# Substitutions in a nanobody against a pyridoxamine 5'-phosphate oxidase-like protein

The target was a pyridoxamine 5'-phosphate oxidase-like protein from Microbacteriaceae.

Target sequence: MSDVESDPVALLTEEDCWALLERGALGRLAVAVDGVVDLYPVNYAVDRRRILFKTNPGTKLAALTVNRHVAFEIDGTDEQSAWSVVVKGEARPLETMAEQFDAERLPIVSWLPTAKSRVVVLVPTSVSGRGFLRGEEPDAAWY

Starting nanobody (VHH), numbered sequentially along the chain: DVQLQASGGGSVQAGGSLRLSCVASQNIRNFFLLGWYRQVPGSQRERVALIAGEDTIPAGSVEGRFTISRDNAKNSIYLQMNNLKPEDSAVYYCRAAGLQTYWGQGTQVTVSS

Folding the sequences together gives this model.
């Protein structure tokens, strides 16, 4: 059995990924159109292993999240480690009254205090996460 | 192999406090996820709180009452539990995840009304 190149990188379990996602707050949504990728910071919440965020109608983000495949990312770091989680799936606006009522209980912060925000759901097709341990800087003995 | 030794459980009355400790047999900087979980018999083990990088992530049911922390010099992970309620009664397990995941043996917390 051959070894993979050793990196201080580990794959997170799906359960760990969702636990990290459930902290909420800020993530980054990537949307591609005709080979051009845009990134949008979004405030999000997790519900039943789906990502929910608000858009303002008439914005580019609102138009780009109608039945479109997207990627969503969160991460964290300290001096010794880092981790990241990426969710891929399809984004669509919430369509039913039941969905909209369910979403009203979620803590999805809107940075624009308008009543007209629309909730978009990302329905995952995959979730993956990685943990990293930072290598120590070589000490003088290396030189 | 990594060993995690959990301690600090016991019996308290509702409203009381406990501090759980978990001592690792190796440097806890070798792990990128550190956490506390709990389990009531007949139920699945549930997350109580995690440390990932500089982030601490308590479960919603314990937010504001429980605080996870670490002491790298002592290779220890802590859970400060305040304002304890009977529904917090469970076996509490510490966890350290790096290239592999390790669990402590558990410590019983019992909260009486």
């Amino acid at each position: 059995m051959s070894d993979v190149e050793s990196d201080p990188v580990a794959l997170l379990t799906e359960e760990d990924c969702w636990a990290l996602l459930e902290r909420g707050a800020l993530g980054r949504l990537a949307v591609a159109v005709d080979g051009v990728v845009d990134l949008y910071p979004v405030n999000y919440a997790v519900d039943r292993r789906r990502i929910l965020f608000k858009t303002n109608p008439g914005t580019k983000l609102a138009a780009l999240t109608v039945n479109r495949h997207v990627a969503f990312e969160i991460d964290g770091t300290d001096e010794q480690s880092a981790w990241s989680v990426v969710v891929k799936g399809e984004a669509r606006p919430l369509e039913t009254m039941a969905e909209q009522f369910d979403a009203e209980r979620l803590p999805i912060v809107s940075w624009l205090p308008t009543a007209k925000s629309r909730v978009v759901v990302l329905v995952p097709t995959s979730v993956s996460g990685r943990g990293f341990l930072r290598g120590e800087e070589p000490d003088a003995a290396w030189y | 192999d990594v060993q995690l030794q959990a301690s600090g459980g016991g019996s308290v009355q509702a409203g009381g406090s406990l501090r759980l400790s978990c001592v690792a047999s190796q440097n806890i900087r070798n792990f990128f996820l550190l956490g506390w979980y709990r389990q009531v018999p007949g139920s699945q083990r549930e997350r109580v709180a995690l440390i990932a990088g500089e982030d601490t992530i308590p479960a919603g049911s314990v937010e504001g009452r429980f605080t996870i922390s670490r002491d790298n010099a002592k290779n220890s992970i802590y859970l400060q539990m305040n304002n304890l309620k009977p529904e917090d009664s469970a076996v509490y397990y510490c966890r350290a995840a790096g290239l592999q995941t390790y669990w402590g043996q558990g410590t019983q917390v019992t909260v009486s009304s």

All structures and binding effects here are model predictions, so experiments might show something different.

## 1. I57M

The binder's I57, in CDR2, lay against target L20 and R23. Replacing it with methionine appeared highly detrimental to predicted binding, and the starting design remained the incumbent. The mutant could not be placed reliably, leaving no contacts to inspect. Compact, branched isoleucine may have fitted this helical surface better than flexible methionine.

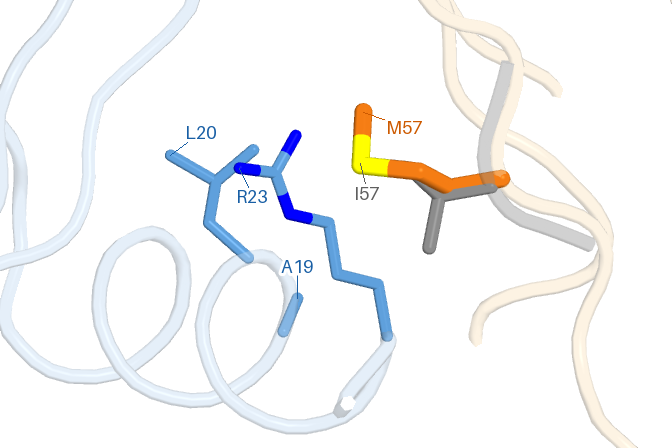
I57M overlaid on the earlier pose, with the old side chain gray, the new one orange, and target A19, L20 and R23 blue. These views use one predicted model apiece and draw its polar contacts as dashes; the text goes by what most predictions agree on, which may be fewer bonds.

## 2. L99R

In CDR3, L99 only grazed target D7, V9 and A10. Due to L99R, the modelled interaction was reinforced, and this mutant became the incumbent. Arginine reached target V4 and formed a salt bridge with D7, while its backbone hydrogen-bonded to that of V9. Binder F32 also gained contact with target S81 and W83, and binder L33 with target L12. A long, positive side chain probably suited this loop because it could reach the aspartate.

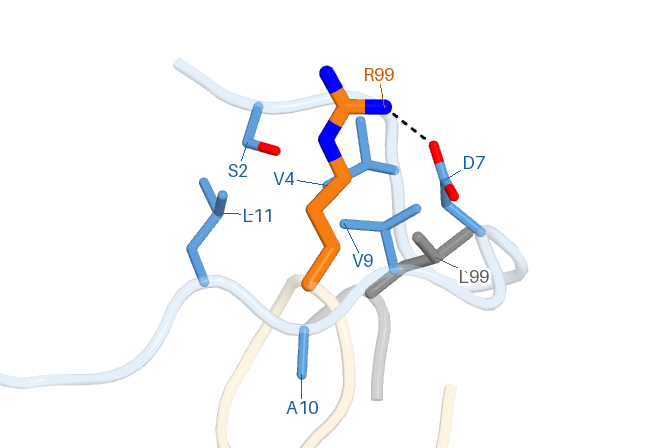
L99R near target V4, D7 and V9, with the old binder overlaid on the new pose.

## 3. G98S

The neighbouring CDR3 residue, G98, brushed target V9, A10 and L11. Predicted binding after G98S was essentially unchanged, and the incumbent stayed. Serine touched the same residues just as lightly. Binder R99 lost its backbone hydrogen bond to target V9, suggesting that this bond mattered little.

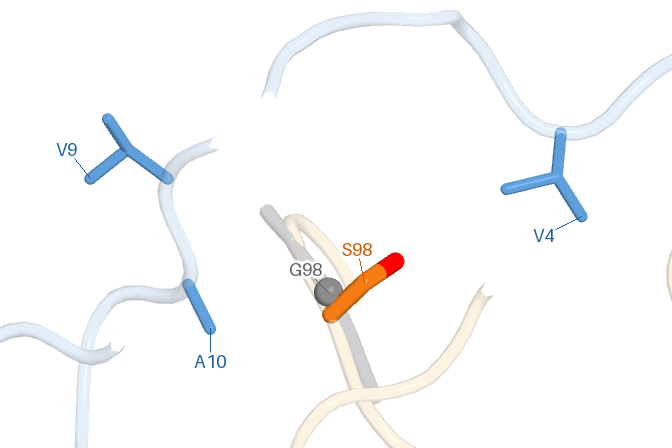
G98S beside target V4, V9 and A10.

## 4. R29L, R95Y and G98L

R29 in CDR1 skimmed target L133. In CDR3, R95 formed a salt bridge with target D16, and G98 lightly met target V9 to L11. The three substitutions appeared severely detrimental to computed binding and were dropped. No dependable pose emerged. Removing the charge that paired with D16 was a plausible cause, although no substitution could be singled out.

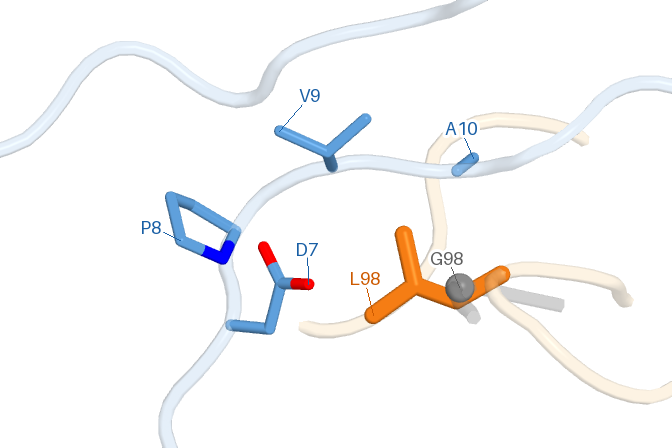
G98L with target D7, P8, V9 and A10.

## 5. F32Y, E54D and Q100G

F32 in CDR1 rested on target A10, L12, S81, W83, G131 and L133. E54 in CDR2 touched target D78 and made a backbone hydrogen bond to it, despite their like charges. Q100 in CDR3 had no stable partner. Due to these substitutions, the predicted interaction was undermined, and the incumbent stood.

The pose shifted, and binder Y32 lost target S81 and W83. Binder D54 bonded to the backbone of target T77 but stayed near the negative D78. Tyrosine's hydroxyl may have fitted poorly in a largely nonpolar patch, though its effect was not isolated.

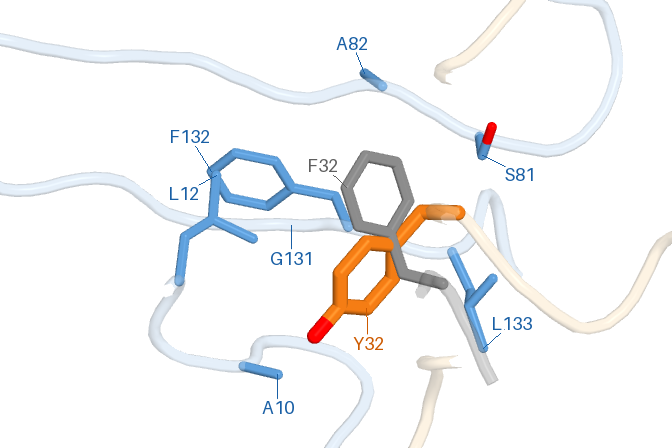
F32Y among target A10, L12, S81, G131 and L133.

## 6. T56I and G98Y

T56 in CDR2 made a backbone hydrogen bond to target R23, while binder G98 had only glancing contact with target V9 to L11. Predicted binding after T56I and G98Y improved, and both joined L99R in the incumbent.

Binder Y98 lay against target A10, F132 and L133 and hydrogen-bonded to the backbones of P8 and L133. Binder I56 scarcely met target R23, but its neighbour D55 gained a hydrogen bond to target W83. The benefit could have come from tyrosine spanning two target segments, from adjustment of CDR2, or from both.

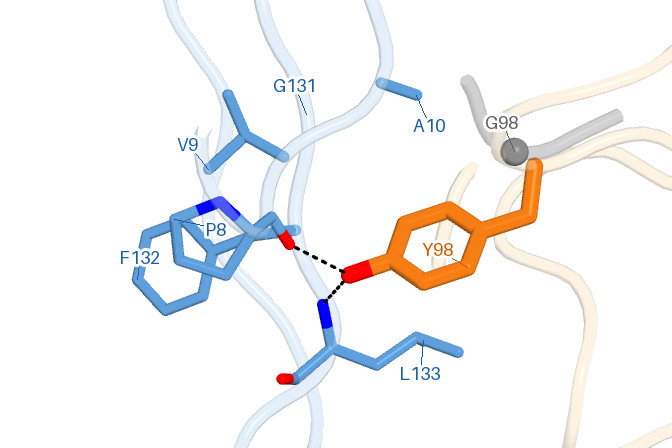
G98Y with target P8, A10, F132 and L133.

## 7. R95L

The binder's R95 was still paired with target D16. R95L appeared strongly detrimental to modelled binding and was not kept. Leucine found no lasting contact, the pose moved, and framework R47 lost both its contact with target A19 and its salt bridge to E22. This single substitution suggested that the charge pair with D16 helped position the nanobody along the target helix.

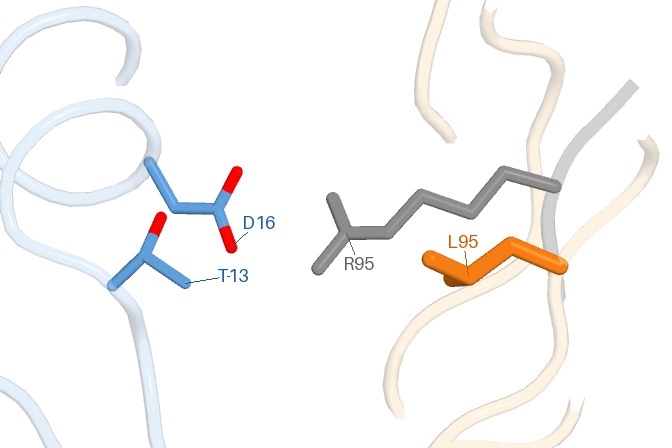
R95L near target T13 and D16.

## 8. E54K and R95L

Binder E54 sat against the like-charged target D78, and binder R95 bridged to target D16. Due to E54K and R95L, the computed interaction was greatly undermined, leaving the incumbent in place. K54 still touched D78 but formed no salt bridge, and L95 again had no steady partner. The bridges from binder R47 to target E22 and binder D55 to target R23 also disappeared. Removing a repulsion apparently could not offset the loss of R95.

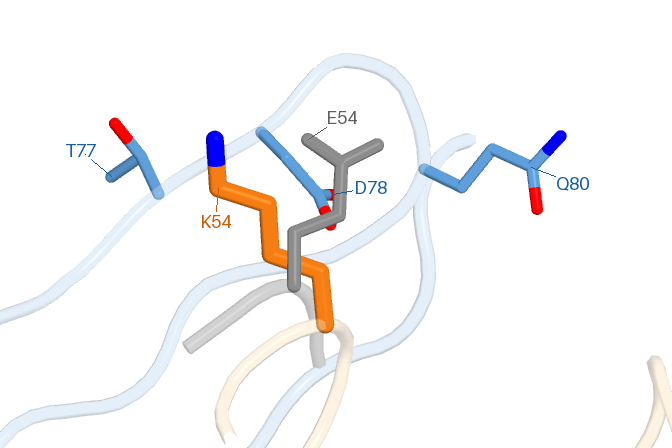
E54K beside target T77, D78 and Q80.

## 9. R29M and F32T

In CDR1, R29 grazed target L133, and F32 covered target L12, S81, W83, G131 and L133. Predicted binding after R29M and F32T was reduced, so neither was retained. M29 met target Q80, while T32 touched target G131, F132 and L133 but gave up L12, S81 and W83. Small, polar threonine may have suited this patch poorly, but R29M could also have contributed.

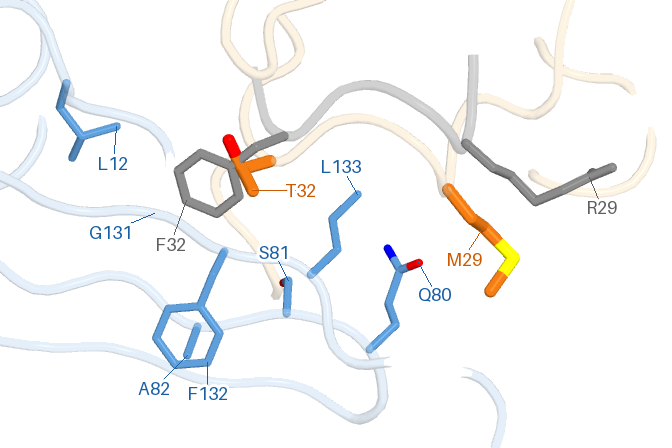
F32T and R29M with target L12, Q80, G131, F132 and L133.

## 10. F32L, G53S and D55W

Binder F32 occupied that same patch. In CDR2, G53 hardly touched target D78 and S81, while D55 made a salt bridge with target R23 and a hydrogen bond to W83. Together the substitutions appeared beneficial to predicted binding, and all three entered the incumbent.

W55 spread across target L20, R23, G24, I74 and W83. Binder S53 lay against target T77 and D78 and hydrogen-bonded to S81, whereas binder L32 kept only target G131. Broader CDR2 packing plausibly outweighed the lost contacts, though the credit could not be divided.

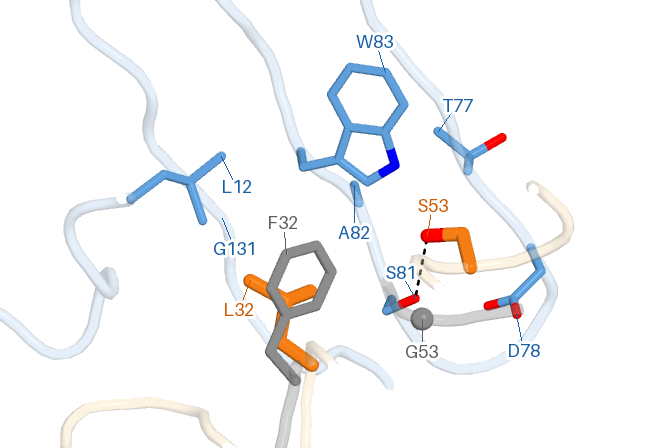
F32L and G53S with target T77, D78, S81, W83 and G131.

## 11. L33I, E54D and Y98N

L33 in CDR1 touched target D16, binder E54 touched target D78, and binder Y98 linked the target segments around P8 and L133. With these substitutions, the modelled interaction was largely undisturbed, and the incumbent stayed. I33 moved to target L12, D54 remained on D78, and N98 made only faint contacts. Binder L32 picked up target A10 and L12, so either such gains compensated or tyrosine mattered less than its contacts implied.

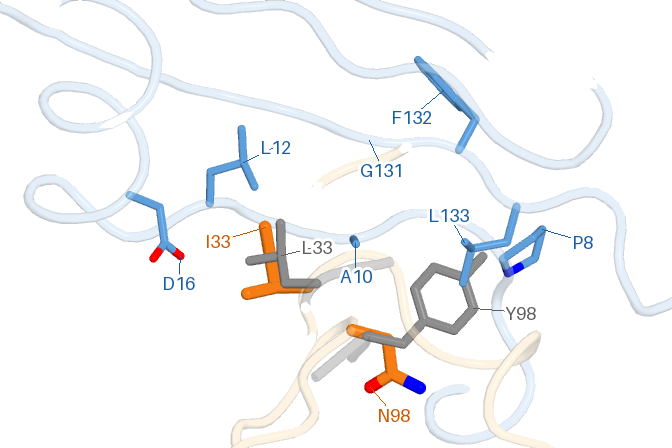
Y98N and L33I with target P8, A10, L12, D16 and L133.

## 12. W55V and Y98S

Binder W55 stretched from the target helix at L20 and R23 to strand residues I74 and W83, and binder Y98 rested on target A10, F132 and L133. Computed binding after W55V and Y98S was reduced, and the mutant was set aside. Valine kept only target R23 and W83, and serine merely brushed target A10 and L133. Losing both aromatic rings may have cost more than new contacts from binder A52 and I57 restored.

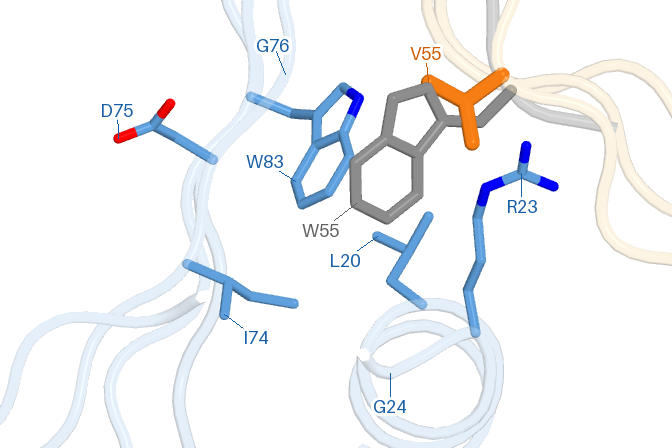
W55V among target L20, R23, G24, I74 and W83.

## 13. F31Y and Y98N

F31 in CDR1 skimmed target L133, while binder Y98 bonded to the backbones of target P8 and L133. F31Y and Y98N appeared inconsequential for predicted binding and were not adopted. Y31 remained peripheral, and N98 lost the hydrogen bonds but lay against target V9 and A10. Binder L32 gained target A10 and W83, and binder L33 gained target L12, again suggesting compensation by CDR1.

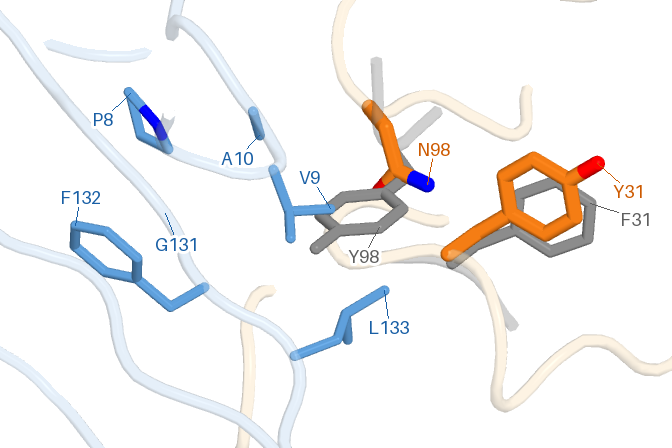
Y98N and F31Y near target P8, V9, A10 and L133.

## 14. L32Y and S53A

Binder L32 contacted target G131, and binder S53 touched target T77 and D78 while hydrogen-bonding to S81. Due to L32Y and S53A, the predicted interaction was undermined, and the incumbent held. Alanine preserved the packing but lacked a hydroxyl for S81. Y32 added target A10 and L12, yet binder Y98 lost its bond to target L133. Either the missing hydrogen bonds or a poorly accommodated tyrosine could explain the decline.

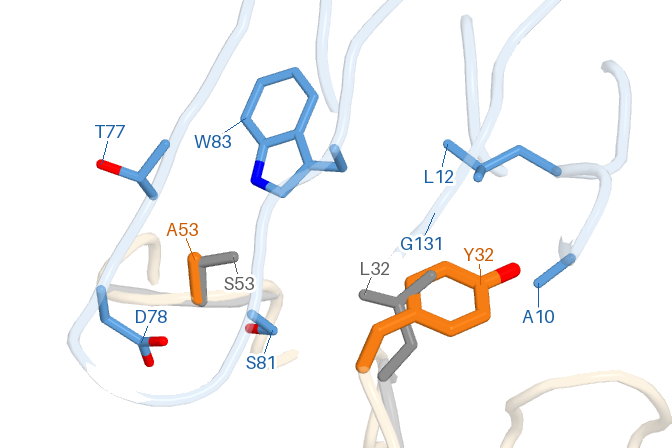
L32Y and S53A with target A10, L12, T77, D78, S81 and G131.

## 15. W55E and Y98F

Binder W55 covered the target surface between L20 and W83, and binder Y98 both packed and hydrogen-bonded around target P8 and L133. Predicted binding after W55E and Y98F was about the same, so the incumbent remained.

F98 kept the ring contacts without the hydrogen bonds. E55 touched only target R23, while binder L32 and A52 took up contact with target W83. The contacts did not fully explain why losing tryptophan was tolerated, although a negative charge near R23 may have helped.

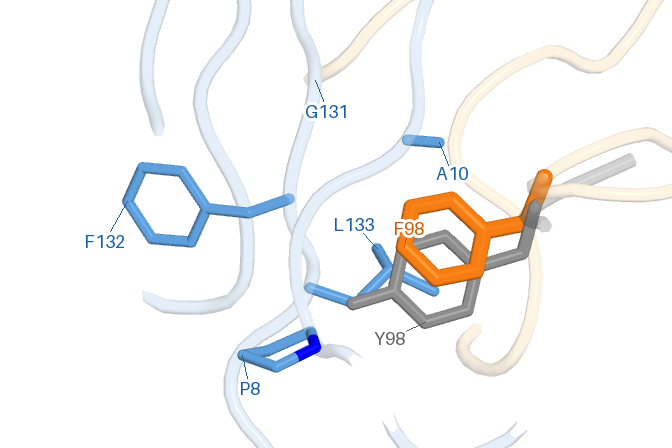
Y98F beside target P8, A10, F132 and L133.

## The best design and what the predictions favored

The best design was mutant 10, carrying F32L, G53S, D55W, T56I, G98Y and L99R. It was predicted to bind far better than the starting nanobody, with a confidently modelled interface.

Final sequence: DVQLQASGGGSVQAGGSLRLSCVASQNIRNFLLLGWYRQVPGSQRERVALIASEWIIPAGSVEGRFTISRDNAKNSIYLQMNNLKPEDSAVYYCRAAYRQTYWGQGTQVTVSS

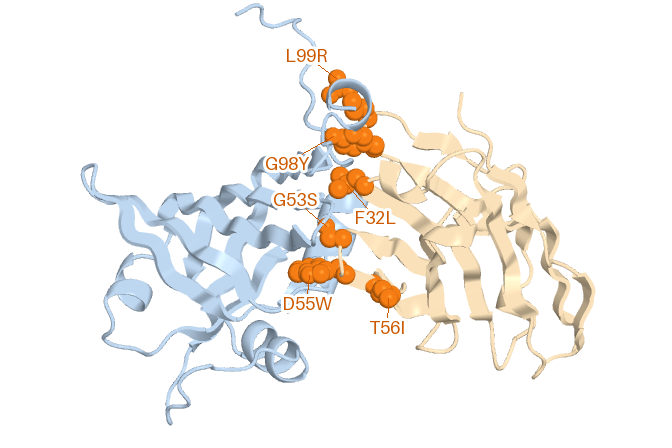
The final complex, with the target pale blue, the binder pale orange, and side chains differing from the start as orange spheres.

The predictions most clearly favored three binder residues tested singly: arginine at 95 to pair with target D16, isoleucine at 57 against the target helix, and arginine at 99 beside the target's D7 loop. In the final model, R99 hydrogen-bonded to the backbones of target D7 and P8, so its value may extend beyond a salt bridge.

Combined substitutions favored serine at binder position 53 to bond with target S81, tryptophan at 55 to span the target's helix and strands, and nonpolar leucine or phenylalanine at 32. They also favored an aromatic ring at 98, introduced alongside I56. Glutamate at 55 and asparagine at 98 were tolerated in mutants where the other position stayed aromatic.

The changes to avoid, according to the predictions, were removing the charge at binder position 95 and placing methionine at 57. Less certainly, they also included tyrosine or threonine at 32, removing the hydroxyl at 53, and shrinking 55 and 98 together.